Antibody variants against the toxin CcdB

The target was the toxin CcdB from Sphingomonadaceae: MARFGVYRARGSSVLLLDCQSDVVDLGRRLMVPLLPEAGAEIPARMPGLHPVFTIRSERLVMATHLMASVPDREIGAKLLSLSQEADQIMRAIDYLLSGY

The starting antibody Fv, its heavy chain (HC) and light chain (LC) each numbered sequentially, was: VH: EVQLVESGGGLVQPGGSLRLSCAASGFTVSDVDMNWVRQAPGKGLEWVGEIEDKDNSGTTHYAESVKGRFTISRDDSKNSLYLQMNSLKTEDTAVYYCARTPGVLDSSGYWDDDEQPWGQGTTVTVSS VL: DIVMTQTPLSLSVTPGQPASISCKSSQSSTFPWYVAAPNWVLQKPGQSPQRLIYEVSKRASGVPDRFSGSGSGTDFTLKISRVEAEDVGVYYCMQTRSFLTFGQGTKLEIK

The two are predicted to dock like this:
Amino acid sequence: MARFGVYRARGSSVLLLDCQSDVVDLGRRLMVPLLPEAGAEIPARMPGLHPVFTIRSERLVMATHLMASVPDREIGAKLLSLSQEADQIMRAIDYLLSGY
Amino acid sequence: EVQLVESGGGLVQPGGSLRLSCAASGFTVSDVDMNWVRQAPGKGLEWVGEIEDKDNSGTTHYAESVKGRFTISRDDSKNSLYLQMNSLKTEDTAVYYCARTPGVLDSSGYWDDDEQPWGQGTTVTVSS
Amino acid sequence: DIVMTQTPLSLSVTPGQPASISCKSSQSSTFPWYVAAPNWVLQKPGQSPQRLIYEVSKRASGVPDRFSGSGSGTDFTLKISRVEAEDVGVYYCMQTRSFLTFGQGTKLEIK
Repeated sequence: MARFGVYRARGSSVLLLDCQSDVVDLGRRLMVPLLPEAGAEIPARMPGLHPVFTIRSERLVMATHLMASVPDREIGAKLLSLSQEADQIMRAIDYLLSGY
Repeated sequence: EVQLVESGGGLVQPGGSLRLSCAASGFTVSDVDMNWVRQAPGKGLEWVGEIEDKDNSGTTHYAESVKGRFTISRDDSKNSLYLQMNSLKTEDTAVYYCARTPGVLDSSGYWDDDEQPWGQGTTVTVSS
Repeated sequence: DIVMTQTPLSLSVTPGQPASISCKSSQSSTFPWYVAAPNWVLQKPGQSPQRLIYEVSKRASGVPDRFSGSGSGTDFTLKISRVEAEDVGVYYCMQTRSFLTFGQGTKLEIK
């Protein structure tokens, strides 16, 4: 698994964005769910905190406040990488954690 | 259209061996977790084992009742899943199904949450 | 291992009446966004299993709207608003988070 990879949660339709450093291996990874824009009840969206990405013609919200430690066993197949969006992802995380 | 077709079932004596096959179409078996599930006569569904997708190195896991006797494998060139059953016991008598774990993309790249393929099953009878 | 427990194990229902089947998971999801809730699977007499409900409440293609799923945490329910003769069979709840594990099955019969 690699940071900024997008993975399917095993046995589920939910997508997970890998936000953990590639040099840290703890048997779990810090993941942020990517949730459907139209179908999700996400608390008042804040544009810098909840960026929207288009993945396979679906608009998915990075629900940064729902970041969680996910066991490696529960992380399924990789779909793609959002490494091209690294600056936007990191700004969302920094905003959540520090307000910067 | 997603389809799974099991084959290779039959009558075998205790201690014998049998190899089941599962031919898949409409999706790539190596992209998903694949499972064997069995149903003894008059009983419920019982998970037998899984083989993980290729991105997880095709790691296999087994129910305790079959560990050490059964081996799951995959042939990507034939888009097929196999169950090698050794040291068969009468309690292994069942209809055997292959099934994929839900939550995969369909062949057009859209979410395939509408399809959950189960094959028709293949019957294994272990009897002296 | 995640254990799925169904109740009742058998139902006998007059046609046109509702039916309800409970499924309890031995483990809850600790992730509020993670829908790890069971699928509901029907096995009609002499047939292979077929999916009715996935992700708690989503009906599979071709499943009539008289079937509905609900629940959260560890407690889930399948409801049939009006039972029809074609609904006979064995209903299983199945979790997919860690391997596949099934409830014991609930046999539905018509009175």

All structures and binding effects here were computed, and would need experiments to confirm them.

1. HC Asp55 to Glu in CDR-H2 and HC Val104 to Thr in CDR-H3 left predicted binding about unchanged. Position 55 grazed target Lys78 before and after, and position 104 did the same with target Arg8. Conservative swaps at such marginal contacts probably had little to alter, and the starting design remained the running best.

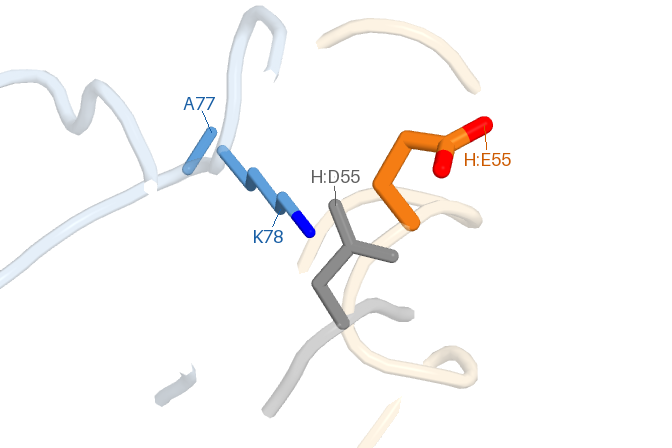
HC Asp55 to Glu near target Ala77 and Lys78, with the old side chain in gray, the new one in orange and target residues in blue. In every panel, a dashed line is a polar contact in that particular model; the description keeps to bonds found in a majority of the models.

2. With HC Glu52 to Arg and HC Asn56 to His, both in CDR-H2, computed binding went up sharply. The pose shifted, and position 52 traded a salt bridge with target Arg73 for hydrogen bonds to the backbone of target Asp72 and Ile75. Where Asn56 had made only glancing contact, His56 rested against target Met1 and also bonded to the Ile75 backbone. These bonds plausibly outweighed the cost of laying Arg52 against the similarly charged target Arg10. Both mutations were carried forward in the new running best.

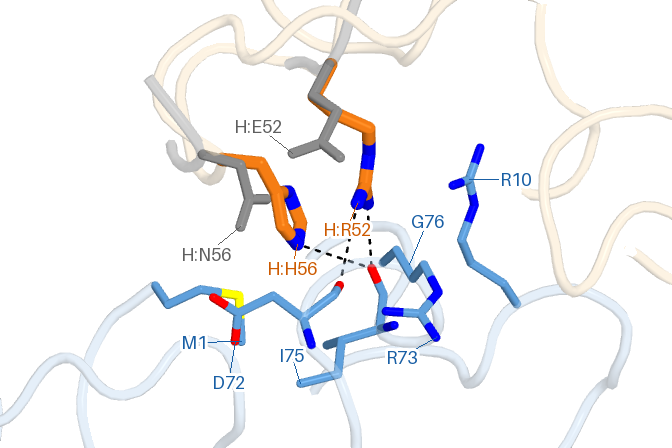
HC Glu52 to Arg and HC Asn56 to His, with the old binder overlaid on the new pose, beside target Met1, Arg10, Asp72, Arg73 and Ile75.

3. Returning HC His56 to Asn while changing HC Trp111 to Tyr in CDR-H3 produced a large predicted loss. Asn56 gave up the backbone bond to target Ile75 and the close fit with Met1. Trp111 had lain against target Arg8 and Leu79, whereas Tyr111 kept only Arg8. Either mutation could have been responsible.

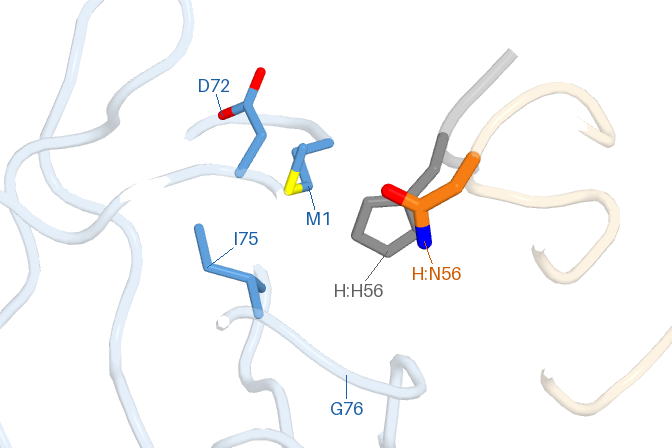
HC His56 to Asn, with target Met1, Asp72, Ile75 and Gly76.

4. The variant with HC Asp33 to Leu in CDR-H1 and HC Arg52 to Lys underperformed the running best in silico by a wide margin. Leu33 settled against target Gly76 and Ala77, but the salt bridge to Arg10 was gone. Lys52 kept a positive charge near Arg10 without the backbone bonds to target Asp72 and Ile75. The repulsion thus seems to have remained while the interactions offsetting it disappeared.

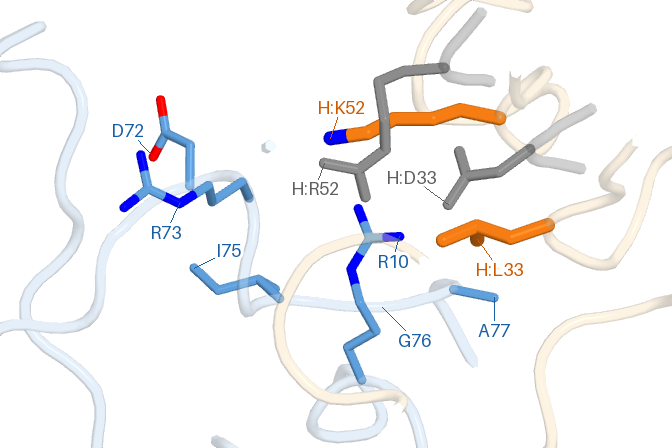
HC Arg52 to Lys and HC Asp33 to Leu, with target Arg10, Asp72, Ile75, Gly76 and Ala77.

5. When HC Asp33 to Leu was paired with HC Asp53 to Lys in CDR-H2, predicted binding was greatly reduced. The complex could not be modelled reliably, so the new contacts are unknown. In the running best, Asp33 formed a salt bridge with target Arg10 and Asp53 skimmed target Ala77. Removing both acids and adding a positive charge probably suited this basic patch poorly.

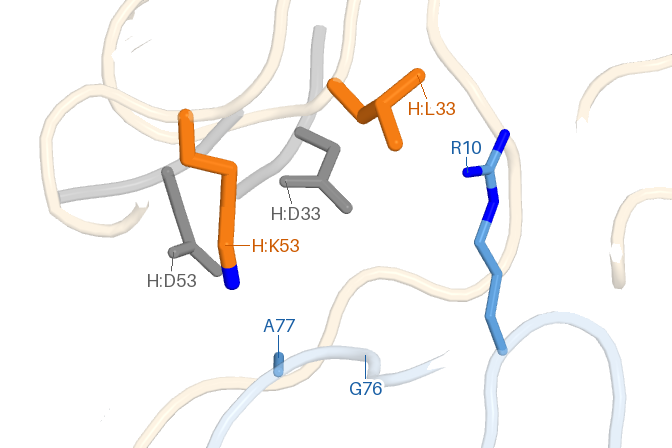
HC Asp33 to Leu and HC Asp53 to Lys, with target Arg10, Gly76 and Ala77.

6. HC Asp53 to Gly with HC His56 to Tyr kept computed binding about level, and neither was adopted. Gly53 lost only a faint contact with target Ala77. Tyr56 lay along target Met1, Ile75 and Gly76 and hydrogen-bonded to the backbone of the latter two. Like histidine, tyrosine combines a flat ring with a polar group, which may explain why it could stand in.

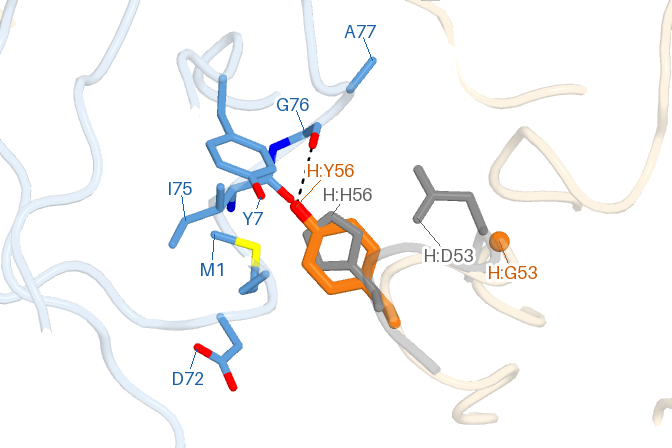
HC His56 to Tyr and HC Asp53 to Gly, with target Met1, Ile75, Gly76 and Ala77.

7. Together, HC Tyr110 to Leu in CDR-H3 and LC Arg97 to Leu in CDR-L3 were expected to reduce affinity. Position 110 only brushed target Arg56 with either side chain. Arg97, however, had formed a salt bridge with target Glu74, and the uncharged leucine sat loosely in its place. That lost charge pair is the likelier cause, though it was not tested alone.

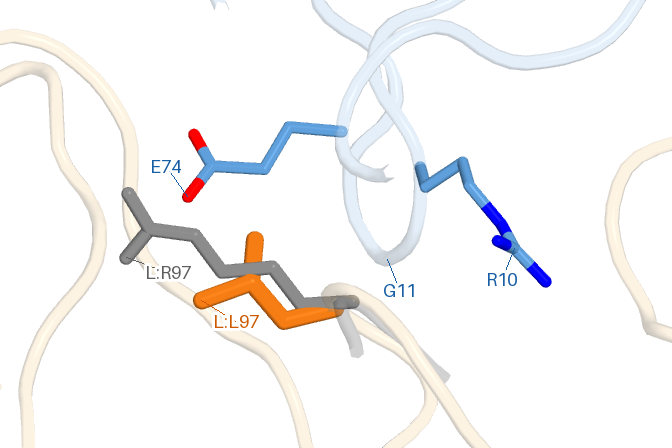
LC Arg97 to Leu, with target Arg10, Gly11 and Glu74.

8. Predicted binding was essentially unchanged by HC Gly103 to Asp and HC Asp113 to Tyr, both in CDR-H3. Asp113 had formed a salt bridge with target Arg8. Tyr113 made a hydrogen bond there instead, while Asp103 took over the salt bridge from a position that had hardly engaged the target. Arg8 still had an acidic partner, so the mutations may have cancelled out. The running best stayed as it was.

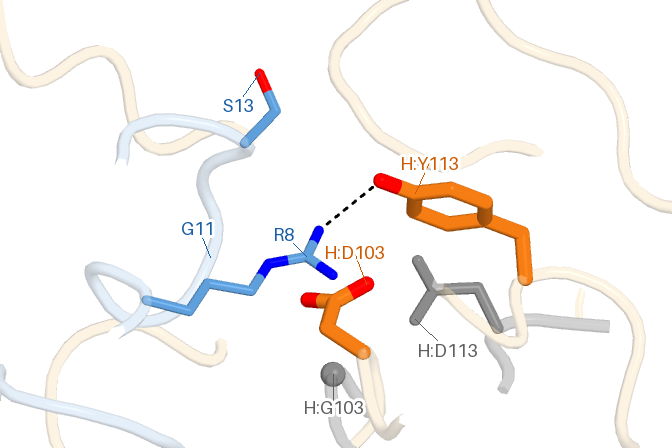
HC Gly103 to Asp and HC Asp113 to Tyr, with target Arg8, Gly11 and Ser13.

9. HC His56 to Asn, this time with LC Phe99 to Tyr in CDR-L3, sent computed binding down. Tyr99 leaned on target Arg73, where Phe99 had only grazed Arg10. Asn56 again lost the backbone bond to target Ile75 and most of the contact with Met1. The parallel with variant 3 points toward position 56, where asparagine may be too small to serve both roles.

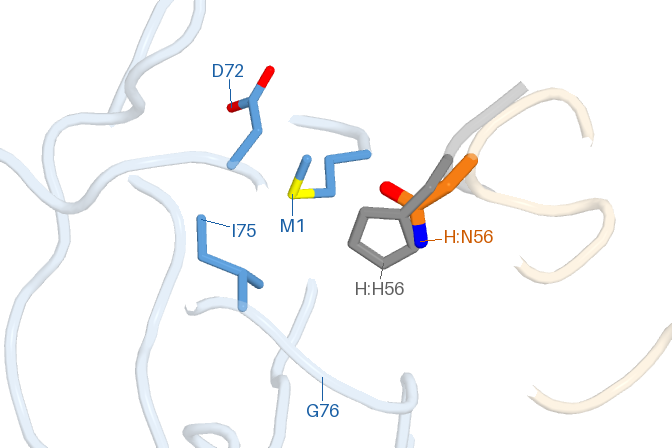
HC His56 to Asn, beside target Met1, Asp72, Ile75 and Gly76.

10. Combining HC Asp55 to Arg with HC His56 to Phe gave a predicted loss. Arg55 preserved the main-chain hydrogen bond to target Met1 and reached Lys78, though with a like charge. Phe56 still fitted against target Met1 and Ile75, but had no polar group to bond to the backbone. A ring alone may be insufficient at 56, although the charge reversal at 55 could also have contributed.

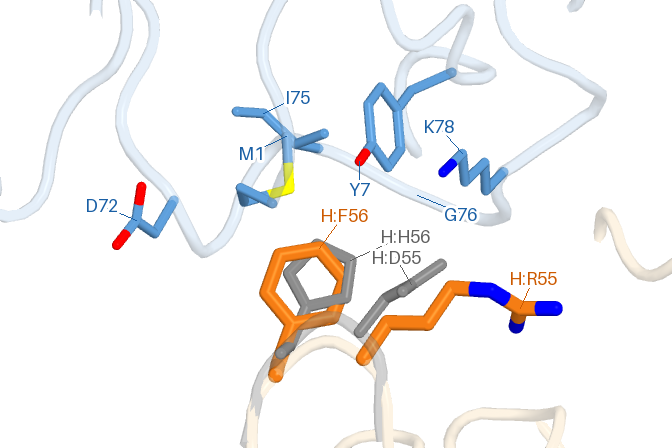
HC His56 to Phe and HC Asp55 to Arg, with target Met1, Ile75, Gly76 and Lys78.

11. A variant carrying HC Arg52 to Lys and HC Gly103 to Thr underperformed in silico. Thr103 stayed at the fringe, near target Ala77. Lys52 remained close to target Arg10 and kept the backbone bond to Ile75, but lost the one to Asp72. Arginine's broad guanidinium group can bridge separate carbonyls more readily than lysine's amine, an explanation that also fits variant 4.

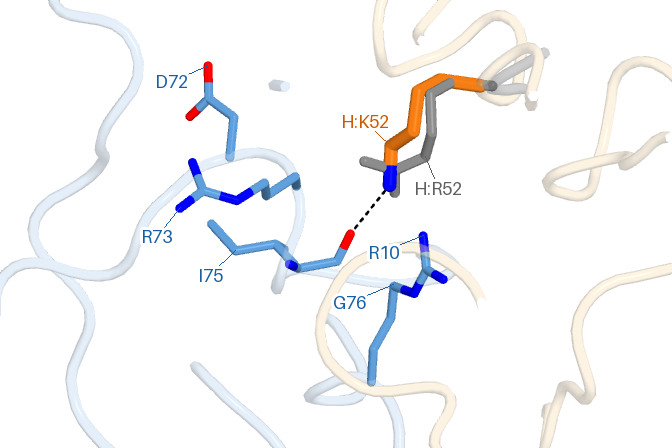
HC Arg52 to Lys, with target Arg10, Asp72, Arg73 and Ile75.

12. After HC Gly103 to Trp and HC Trp111 to Gln, predicted binding was reduced. Trp111 had covered target Arg8 and Leu79, while Gln111 found no lasting contact. The new Trp103 met Arg8 but not Leu79. A large ring elsewhere in CDR-H3 apparently could not replace the one at 111, or brought a cost of its own.

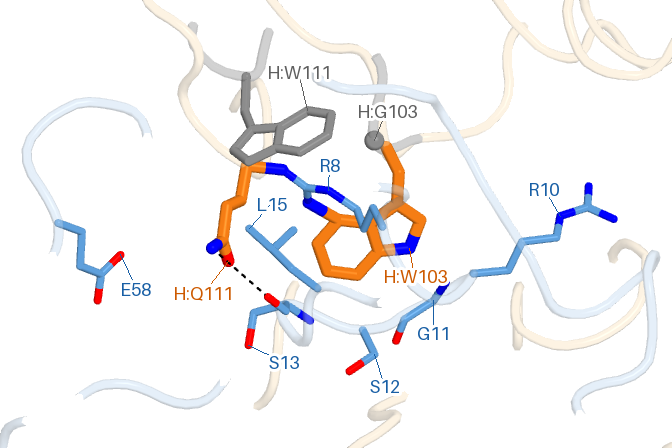
HC Trp111 to Gln and HC Gly103 to Trp, with target residues including Arg8, Ser13, Leu15 and Glu58.

13. HC Val104 to Gly and LC Phe31 to Tyr in CDR-L1 were together expected to enhance affinity. Phe31 had rested on target Ala68, Ser69 and Val70. Tyr31 stayed against Ala68 and added a hydrogen bond to the Ser69 backbone, which its hydroxyl made possible. Gly104 lightly met target Ala77, where valine had made no stable contact. The new bond is the most visible explanation, but glycine may also have let CDR-H3 relax. This variant became the running best.

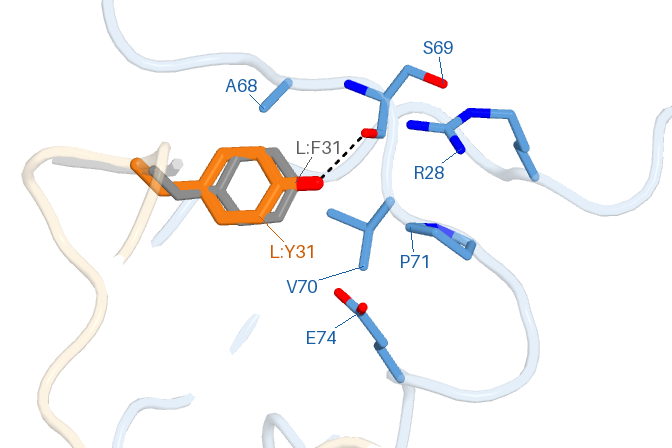
LC Phe31 to Tyr, with target residues including Ala68, Ser69 and Val70.

14. Against that new running best, HC Leu105 to Ala and HC Trp111 to Glu lowered computed binding. These CDR-H3 residues had both contacted target Leu79, with Trp111 also spanning Arg8 and Leu15. Ala105 fell short of Leu79, and Glu111 made no persistent contact, even with the oppositely charged Arg8. The loss of hydrophobic cover is a plausible cause.

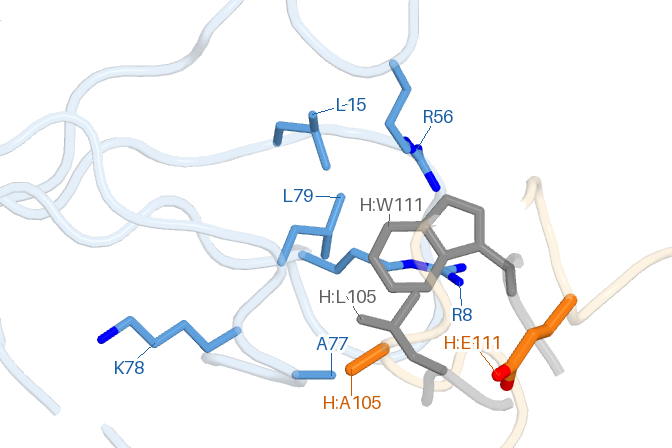
HC Trp111 to Glu and HC Leu105 to Ala, with target Arg8, Leu15, Ala77, Lys78 and Leu79.

15. HC Thr101 to Ser and HC Trp111 to Phe, both in CDR-H3, roughly matched the running best in silico and were not kept. Position 101 just skimmed target Arg10 either way. Phe111 lost target Leu79 but held Arg8 and Leu15 and picked up Ser13 and Arg56. A smaller hydrophobic ring therefore seemed able to do much of tryptophan's job.

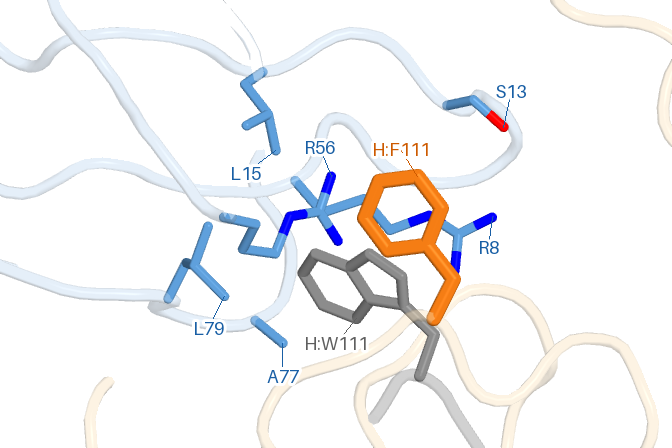
HC Trp111 to Phe, with target Arg8, Ser13, Leu15, Arg56 and Leu79.

16. HC Asp55 to Thr with HC Gly104 to Asp resulted in a predicted loss. Thr55 stayed against target Lys78 and gained Tyr7, but lost the main-chain bond to Met1. Neighbouring HC His56 also lost its bond to the target Gly76 backbone. Asp104 only approached target Arg8, forming no salt bridge. The cause could have been a less well seated CDR-H2, the loss of glycine's flexibility, or both.

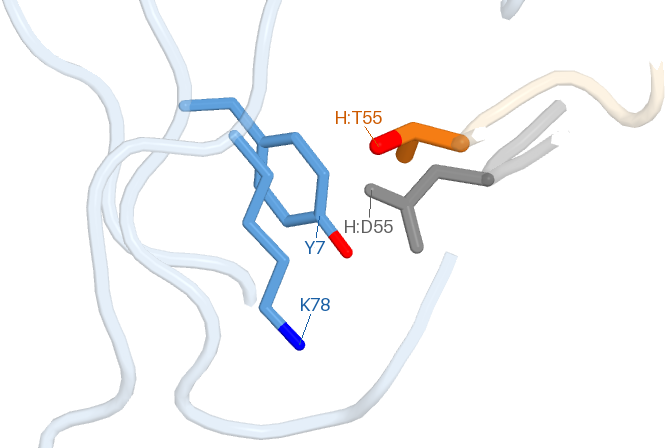
HC Asp55 to Thr, with target Tyr7 and Lys78.

The best design overall was variant 13, which carried HC Glu52 to Arg, HC Asn56 to His, HC Val104 to Gly and LC Phe31 to Tyr. It far outperformed the starting design in silico, and its interface was predicted with confidence.

Its sequence was: VH: EVQLVESGGGLVQPGGSLRLSCAASGFTVSDVDMNWVRQAPGKGLEWVGEIRDKDHSGTTHYAESVKGRFTISRDDSKNSLYLQMNSLKTEDTAVYYCARTPGGLDSSGYWDDDEQPWGQGTTVTVSS VL: DIVMTQTPLSLSVTPGQPASISCKSSQSSTYPWYVAAPNWVLQKPGQSPQRLIYEVSKRASGVPDRFSGSGSGTDFTLKISRVEAEDVGVYYCMQTRSFLTFGQGTKLEIK

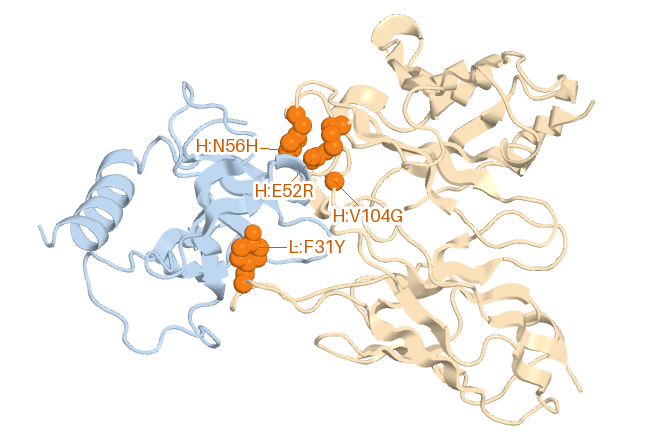
The whole final complex, with the target in pale blue, the binder in pale orange and the side chains that differ from the start as orange spheres.

Because the mutations came in pairs, preferences at single positions are inferences. The predictions most clearly favored side chains that hydrogen-bond to CcdB's exposed backbone. That meant arginine at HC 52 for target Asp72 and Ile75, a polar ring such as histidine or tyrosine at HC 56 for target Ile75 and Gly76, and tyrosine at LC 31 for target Ser69, accompanied by glycine at HC 104.

They also favored matched charges and covered hydrophobic patches. In the best model, HC Asp33 and HC Glu50 paired with target Arg10, HC Asp113 and LC Glu55 with target Arg8, and LC Arg97 with target Glu74. HC Leu105 and HC Trp111 covered the surface around target Leu15 and Leu79, with phenylalanine apparently tolerated at 111. LC Trp33 sat against target Leu16, Pro33 and Val70, while LC Tyr34, Val35 and Ala37 held the target loop from Arg10 to Val14, although these four positions were never varied.

The predictions argued against lysine at HC 52, asparagine or phenylalanine at HC 56, and glutamine or glutamate at HC 111. Variants that replaced the charged HC Asp33 or LC Arg97 with leucine also lost predicted binding. Modest changes at the rim, such as glutamate at HC 55 or serine at HC 101, appeared to make little computed difference.